Redesigning a nanobody paratope against a predicted thioesterase from Streptococcus henryi

The target is a predicted thioesterase from Streptococcus henryi, and the sequence shown may be one domain of it. Thioesterases are enzymes that cleave thioester bonds. All structures and binding effects described here are computed inferences, not measurements.

Target sequence: MSIFIKHYHTNLEHSAQAMGSGTLQVLSTPSLVAFMENATLSAIEDKISNQETSVGTRMEINHLAASKIGNTIKVVVTEISNNGRQFLFTIEAYDDNKLIGTAKHTRVKVDIDRFLAKVN

The binder is a nanobody of 125 residues, numbered sequentially along the chain.

Starting binder sequence: QVQLQESGGGLVQAGGSLRLSCAASGGKARNYAIGWFRQAPGKEREFVAASSRGGGSTYYADSVRGRFTISRDNAKNTVYLEMNSLKPEDTAVYYCAAMDTIGKPSSPARGYDFWGQGTQVTVSS

In silico complex, binder last:
């Protein structure tokens, strides 16, 4: 069962070599995490006002298989639960129908100005 | 899925100014890197300027640096390109585009996913 799907084409800047997270020109784990996080940001876009955004607080990922640079990664959000300002996500990622990753992710809805004031 | 519409093009004399608008609907512009591209007749679309997701960083082609400014108005869900000191070689159809993938905003056109229909800018000598 899927709630939200988004596709991500890959290029050399997404490689482990380019990211510095590994030595090979294959899809890096950090890039896969970024795709998954972006998909969850997009999945709740309609629940966030212009003065708000969501910020990630936890990401648990299994990167199960390598992917060739140039491939398109399908990210599937299979479950979203909402408790107050907190959103919990279950995520799967696929390379040409092969499961390459799974994740659990938490985001928190924040007021942009208040959040930035605490950081600065 | 985000949809983009450009406006503000027209005819202007060299040395003049124009402000282009890129209005977004069906999605929030702040969630995308937004780029401006231009295409003169017989040429490929070339990168002009871009604003990162959230608006924290801006990028410019060398040919427009110091003359063009990209900015955002999140309340209006709109991205602007302010073009000053215009030259005849700036004549082109200008397109705004949104990057739905993760990548550098200064990427070539193939790195962008959603495109407006374009607005003509003509700079006369």
């Amino acid at each position: 069962m899927s709630i939200f799907i988004k596709h991500y084409h890959t290029n050399l800047e997404h490689s482990a070599q380019a990211m510095g997270s590994g030595t090979l020109q294959v899809l890096s784990t950090p890039s896969l995490v970024a795709f998954m996080e972006n998909a969850t940001l997009s999945a709740i876009e309609d629940k966030i006002s212009n003065q708000e955004t969501s910020v990630g607080t936890r990401m648990e990922i299994n990167h199960l298989a390598a992917s060739k640079i140039g491939n398109t990664i399908k990210v599937v959000v299979t479950e979203i639960s909402n408790n107050g300002r907190q959103f919990l996500f279950t995520i799967e990622a696929y390379d040409d129908n092969k499961l390459i990753g799974t994740a659990k992710h938490t985001r928190v809805k924040v007021d942009i100005d208040r959040f930035l004031a605490k950081v600065n | 899925q985000v949809q983009l519409q450009e406006s503000g093009g027209g005819l202007v004399q060299a040395g003049g100014s124009l402000r282009l608008s890129c209005a977004a609907s069906g999605g929030k512009a702040r969630n995308y890197a937004i780029g401006w591209f231009r295409q003169a007749p017989g040429k490929e679309r070339e990168f002009v300027a871009a604003s990162s997701r959230g608006g924290g960083s801006t990028y410019y082609a060398d040919s427009v640096r110091g003359r063009f400014t990209i900015s955002r108005d999140n309340a209006k869900n709109t991205v602007y390109l302010e073009m000053n000191s215009l030259k005849p070689e700036d004549t082109a159809v200008y397109y705004c585009a949104a990057m739905d993938t993760i990548g550098k905003p200064s990427s070539p056109a193939r790195g962008y996913d959603f495109w407006g229909q374009g607005t003509q800018v003509t700079v006369s000598s």

The site on the target mixes three kinds of surface. Helices supply H14, A34, F35, N38, L41, S42 and I112; strands supply K6, Y8, E52 and T53; loops supply N11, E45, I48, S49, N50 and Q51. It therefore offers a greasy patch around F35, a polar loop with exposed backbone, and charges of both signs.

The starting binder meets this site with CDR1 and CDR3. In CDR1, the backbone of K28 hydrogen-bonds to target E45 and its side chain to the backbone of I48, while the R30 side chain hydrogen-bonds to the backbone of S49, N50 and E52. In CDR3, D100 forms a salt bridge with K6, I102 sits against Y8, A34, F35 and N38, and K104 lies against E13. This is the first working design.

1. The first edit is D113R, in CDR3. D113R: no change in predicted binding, to within a small margin. Neither the aspartate nor the arginine holds a steady contact with the target, so the reversal of charge probably falls where the target hardly senses it. Elsewhere the model loses the D100 salt bridge with K6 and the I102 contact with Y8, losses that the level ranking does not reflect. The working design stays as it was.

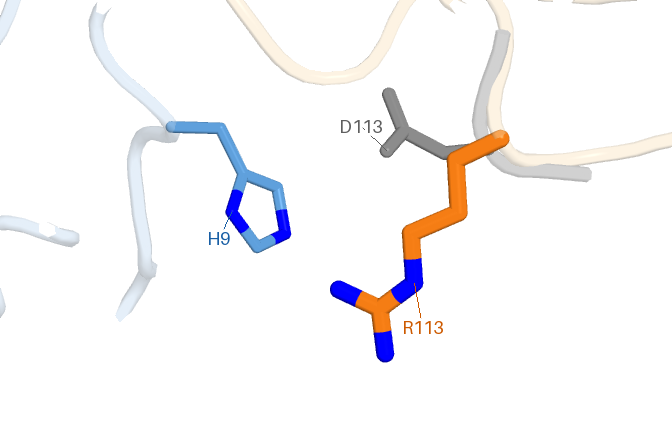
Close-up of D113R near target residue H9, with the old side chain in gray, the new one in orange and the target's residues in blue. Here and below, any dashes link polar atoms that lie close in one sampled model; the text follows the consensus of the predictions, so the two can differ.

2. The next edit is G103D, in CDR3. G103D vs. the working design (predicted binding): a large advantage to the mutant. Glycine has no side chain to offer and only grazes target E13 and H14. Aspartate hydrogen-bonds to N11, and N31 in CDR1 gains a hydrogen bond to E45. The new polar contact probably outweighs the drawback of placing a negative charge close to E13. G103D is carried forward.

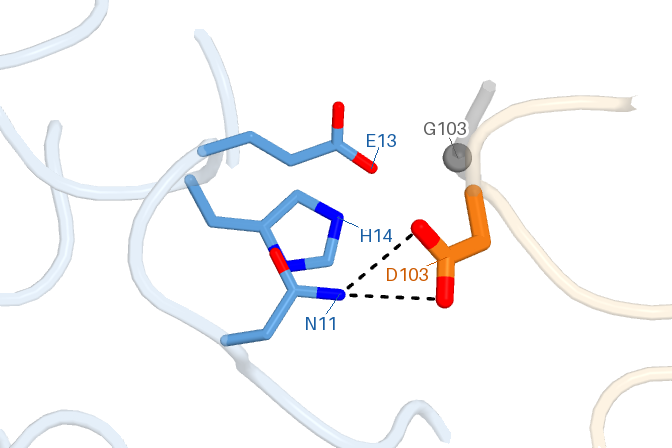
Close-up of G103D with target residues N11, E13 and H14.

3. R30I/K104H changes one residue in CDR1 and one in CDR3. The mutant's predicted affinity probably sinks far below that of the working design. R30 hydrogen-bonds to the backbone of S49, N50 and E52 and rests on I112; isoleucine keeps only a faint touch on I112, probably because its side chain cannot hydrogen-bond. At 104, histidine loses most of lysine's contact with E13. K28 also trades a hydrogen bond to N50 for one to the backbone of S49. The two edits cannot be judged separately, and neither is kept.

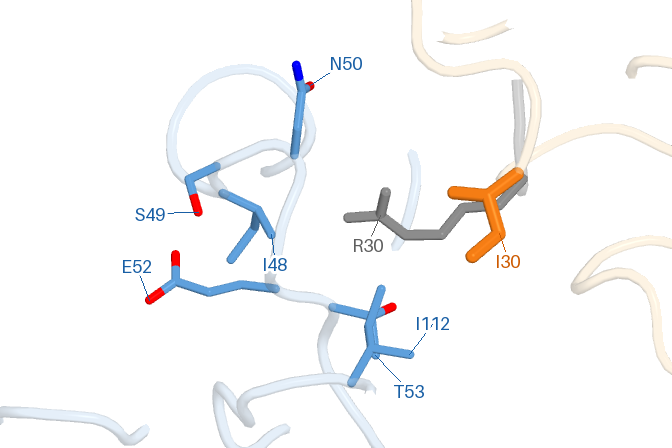
Close-up of R30I with target residues I48, S49, N50, E52, T53 and I112.

4. I102V trims a hydrophobic side chain in CDR3. The I102V mutant is predicted to bind the target worse. Isoleucine lies against Y8, F35 and N38; valine lies against A34, F35 and N38, and the backbone hydrogen bond to H14 survives. The side chain is slightly smaller and still greasy, and so modest a shift of contacts does not clearly explain the drop. Isoleucine remains in the working design.

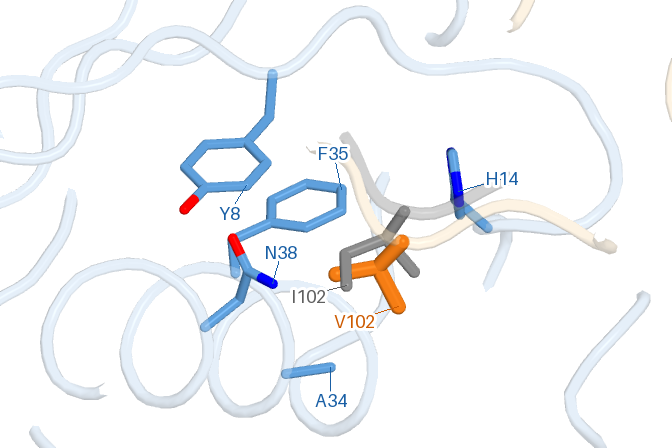
Close-up of I102V with target residues Y8, H14, A34, F35 and N38.

5. D103R/K104Q alters two neighbours in CDR3. D103R/K104Q: a far worse binder, by prediction. Arginine at 103 gives up aspartate's hydrogen bond to N11 but forms a salt bridge with E13. Glutamine at 104 hardly reaches E13, where lysine had lain against it, and the backbone of D100 loses its hydrogen bond to K6. The new salt bridge probably does not repay the combined losses, though the pair leaves open which edit costs more. The working design is unchanged.

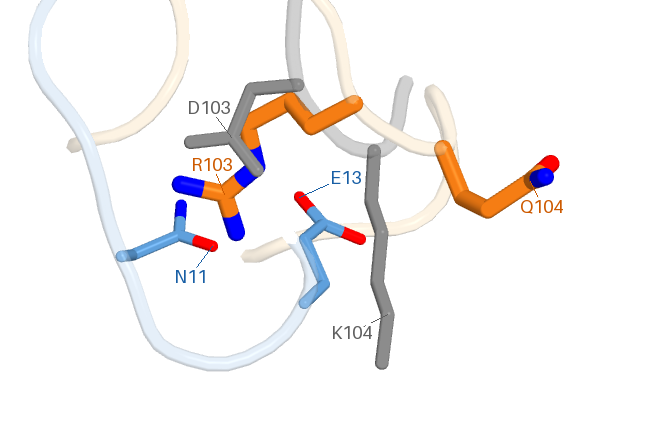
Close-up of D103R/K104Q with target residues N11 and E13.

6. R53I is a single edit in CDR2. R53I vs. the working design (predicted binding): a large advantage to the working design. Both side chains make only a passing touch on target N38, so the direct contacts do not explain the result. The one recorded loss is remote, the backbone hydrogen bond from D100 to K6. The edit does replace a charged, polar side chain with a greasy one, but how that matters here is unclear. R53 is retained.

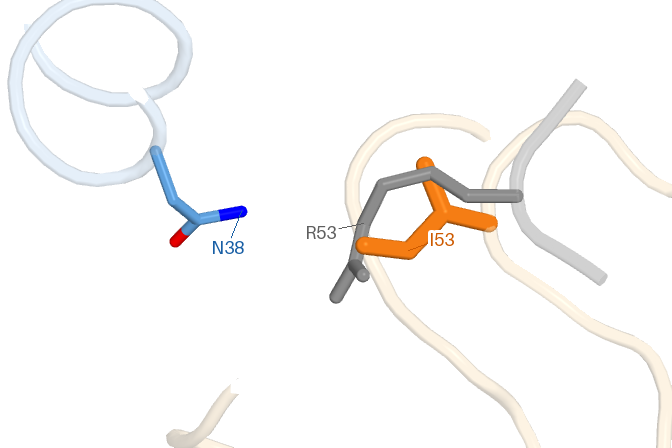
Close-up of R53I with target residue N38.

7. K28Q/T101R pairs an edit in CDR1 with one in CDR3. The mutant's predicted affinity probably sinks far below that of the working design. Glutamine keeps the backbone hydrogen bond to E45, the contact with E45 and the hydrogen bond to N50, but loses lysine's hydrogen bond to the backbone of I48. It is also neutral, which probably suits acidic E45 less well. At 101, threonine's light touch on H7, Y8 and H9 disappears with arginine. The two effects cannot be separated, and neither edit is kept.

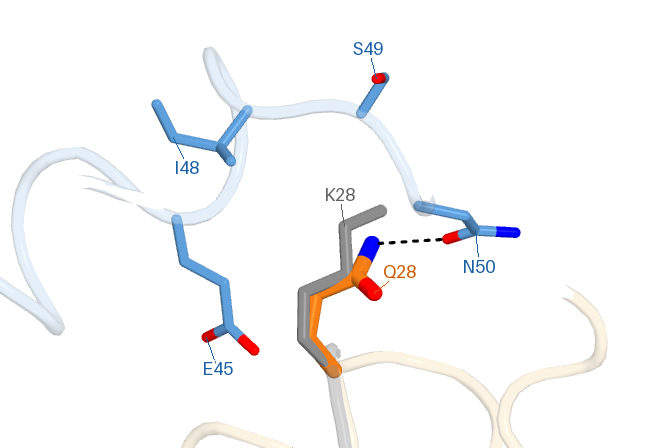
Close-up of K28Q with target residues E45, I48, S49 and N50.

8. A29S/R30H changes adjacent residues in CDR1. The A29S/R30H mutant is predicted to bind the target better, by a plain margin. Position 29 has no steady contact before or after. Histidine keeps only the hydrogen bond to the backbone of E52, out of arginine's three, but lies against both N50 and I112; its ring can probably serve both purposes. K28 gains contact with I48 and N50 while losing its hydrogen bond to N50, and Y32 gains a hydrogen bond to E45. I102 loses its contact with Y8 and its hydrogen bond to H14. Both edits are carried forward, their shares unresolved.

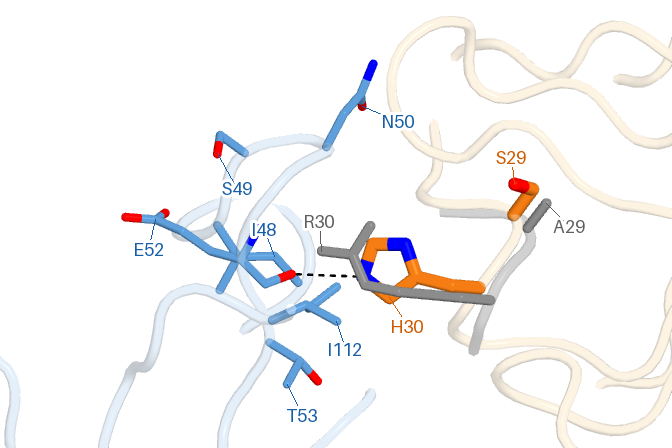
Close-up of A29S/R30H with target residues I48, S49, N50, E52, T53 and I112.

9. N31D is a single edit in CDR1. N31D: a far worse binder, by prediction. In the working design N31 lies against target L41. The mutant yields no pose reliable enough for its contacts to be read, so any explanation rests on chemistry alone: aspartate is close to asparagine in size but negatively charged, and acidic E45 is nearby, so repulsion is a likely cause. N31 stays.

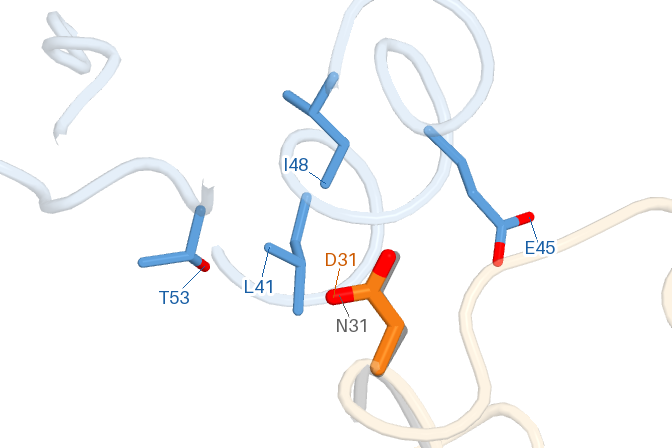
Close-up of N31D, laid onto the earlier design's pose, with target residues L41, E45, I48 and T53.

10. N31H/R53Y edits CDR1 and CDR2 together. N31H/R53Y vs. the working design (predicted binding): a large advantage to the working design. N31 again starts against L41, and R53 starts with its slight touch on N38. No dependable pose is available for the mutant, so the fate of these contacts is unknown. Histidine is bulkier than asparagine and may fit poorly beside L41, but the pairing prevents a firm assignment. Neither edit is kept.

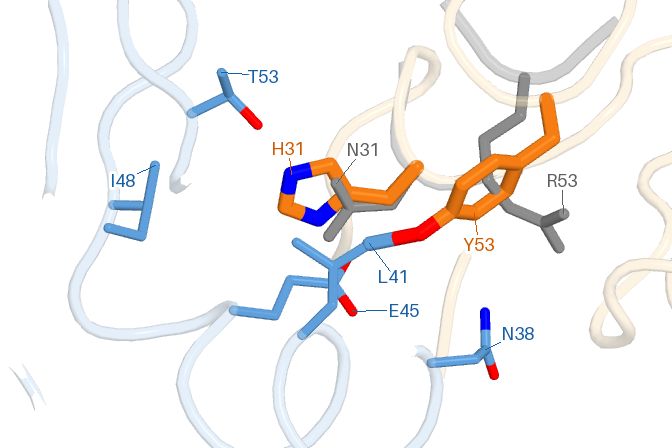
Close-up of N31H/R53Y with target residues N38, L41, E45, I48 and T53.

11. I102P/K104Y changes two CDR3 positions. The mutant's predicted affinity probably sinks below that of the working design. Proline touches A34, F35 and N38 as isoleucine does, and adds Y8 and a backbone hydrogen bond to H14. Tyrosine at 104 lies against E13 but, being uncharged, cannot keep lysine's salt bridge with it, which is a probable cost. T101 gains contact with Y8, while K28 loses contact with N50. More contacts at 102 do not rescue the pair, and the working design stands.

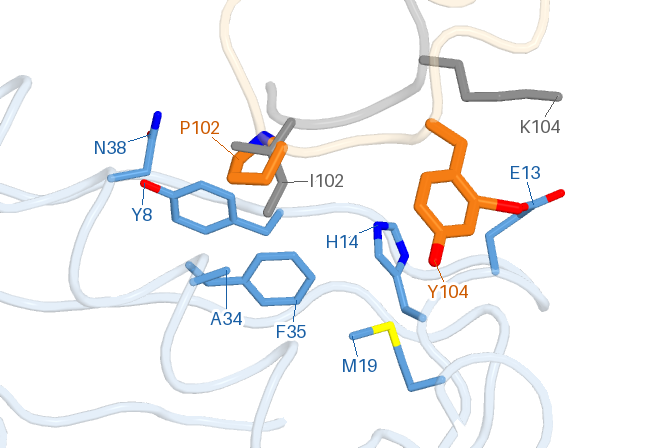
Close-up of I102P/K104Y with target residues Y8, E13, H14, M19, A34, F35 and N38.

12. K28L/D100Y removes a charge from CDR1 and another from CDR3. The K28L/D100Y mutant is predicted to bind the target far worse. K28 bonds to E45 through its backbone and to the backbone of I48 through its side chain, and lies against E45, I48, S49 and N50. D100 holds K6 by a salt bridge and a backbone hydrogen bond. The mutant's pose is too uncertain to read, but leucine and tyrosine cannot replace charges that probably complement E45 and K6. Both original residues remain.

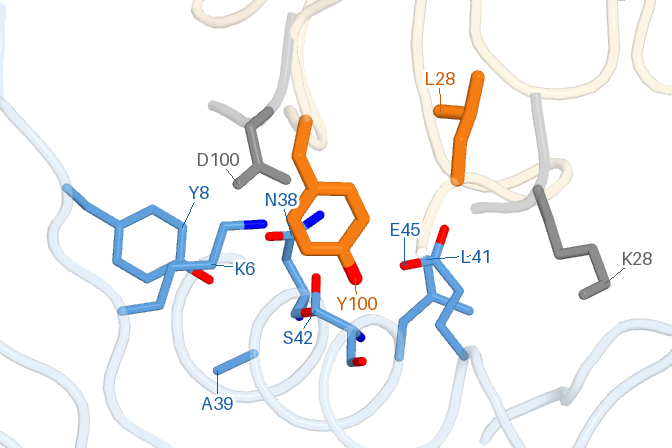
Close-up of K28L/D100Y, laid onto the earlier design's pose, with target residues K6, Y8, N38, A39, L41, S42 and E45.

13. G27A adds a single methyl group in CDR1. G27A: a far worse binder, by prediction. Glycine only skims target E45, so little direct contact is at stake, and the mutant gives no trustworthy pose for comparison. Glycine allows backbone shapes that alanine resists, so the edit may disturb the loop that presents K28 and its neighbours. That remains an inference, and G27 is retained.

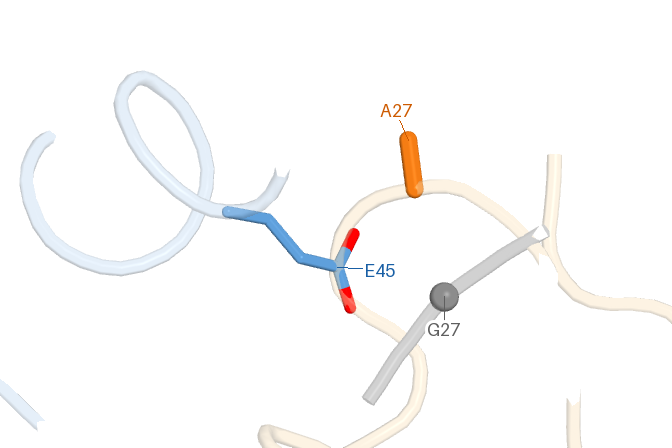
Close-up of G27A, laid onto the earlier design's pose, with target residue E45.

14. I102V/R110K makes two conservative changes in CDR3. I102V/R110K vs. the working design (predicted binding): roughly a tie. Valine lies against A34, F35 and N38, just as isoleucine does, and position 110 has no steady target contact with either residue. Similar greasiness at 102 and the same charge at 110 probably account for the small effect. Valine looked worse when tried alone, but CDR1 was different then. The working design does not change.

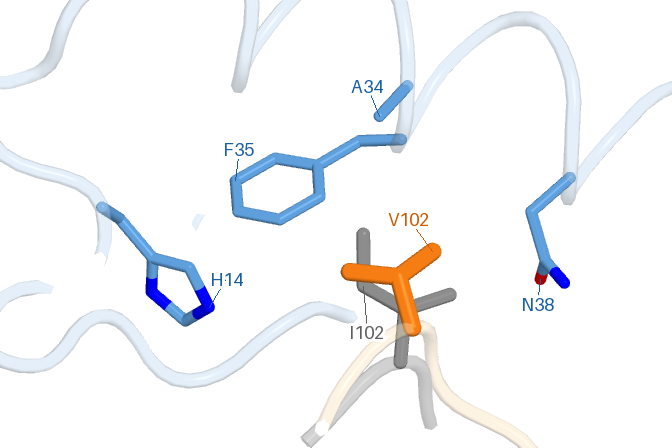
Close-up of I102V with target residues H14, A34, F35 and N38.

15. K28Y/R53Q returns to CDR1 and CDR2. The mutant's predicted affinity probably sinks far below that of the working design. K28 begins with its bonds to E45 and I48 and its contacts along the loop to N50; R53 begins with its faint touch on N38. The mutant's contacts cannot be read with any confidence. Tyrosine lacks lysine's positive charge, a probable loss beside E45, though the R53 edit may also contribute. Neither edit is kept.

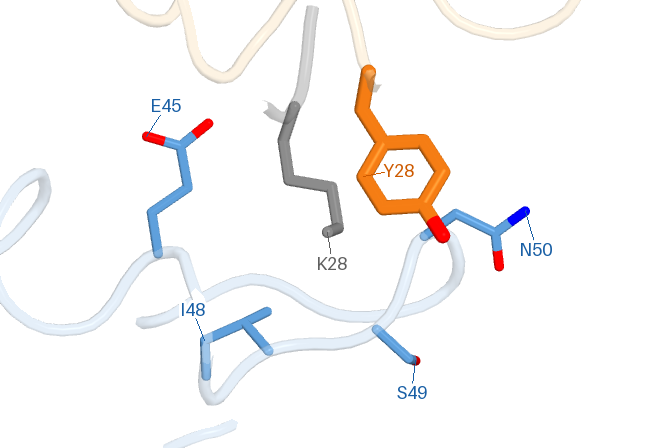
Close-up of K28Y with target residues E45, I48, S49 and N50.

16. T101S/I102V makes two small trims side by side in CDR3. The T101S/I102V mutant is predicted to bind the target better, by a plain margin. Serine gains a slight touch on N38 where threonine has no steady contact. Valine lies against Y8, F35 and N38, exchanging A34 for Y8, and D100 loses its contact with K6. These shifts are too small to explain the gain clearly, and the pair does not show which edit matters. Both are carried forward.

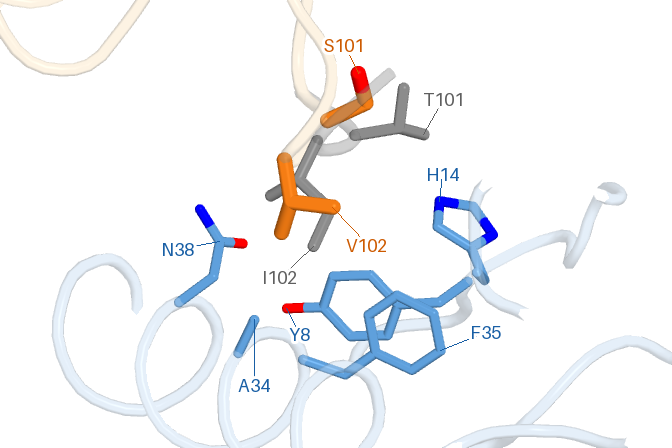
Close-up of T101S/I102V with target residues Y8, H14, A34, F35 and N38.

The last working design is the overall best, predicted to bind far better than the starting binder. It carries A29S, R30H, T101S, I102V and G103D.

Final binder sequence: QVQLQESGGGLVQAGGSLRLSCAASGGKSHNYAIGWFRQAPGKEREFVAASSRGGGSTYYADSVRGRFTISRDNAKNTVYLEMNSLKPEDTAVYYCAAMDSVDKPSSPARGYDFWGQGTQVTVSS

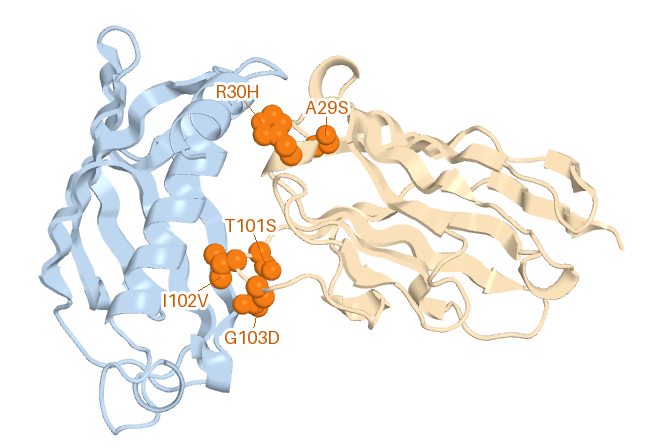
The whole final complex, with the target in pale blue, the binder in pale orange and the side chains that differ from the start as orange spheres.

What this target wants from a binder, as far as the predictions go, is a polar CDR1 and a CDR3 that combines a small greasy contact with negative charge.

In CDR1, the predictions favor lysine at 28, beside E45 and the I48 backbone; glutamine, leucine and tyrosine all fall far behind, though always with a second edit. Position 30 favors a side chain that can hydrogen-bond to the loop backbone and rest on I112: histidine does well alongside A29S, and isoleucine does badly alongside K104H. Asparagine at 31 and glycine at 27 are best left alone, since N31D and G27A each fail by a wide margin as single edits.

In CDR3, aspartate at 103 has the clearest support, because it gains on its own. Aspartate at 100 pairs with K6, and its one replacement is tested only together with K28L. Position 102 favors a compact hydrophobic residue against F35 and N38, with the choice between isoleucine and valine depending on its surroundings. Lysine at 104 complements E13, and every replacement loses, but always in company.

Arginine at 53 should also be kept, although its contacts do not show why. The chief things to avoid are added negative charge near E45, lost positive charge at 28, and the assumption that more contacts mean stronger predicted binding.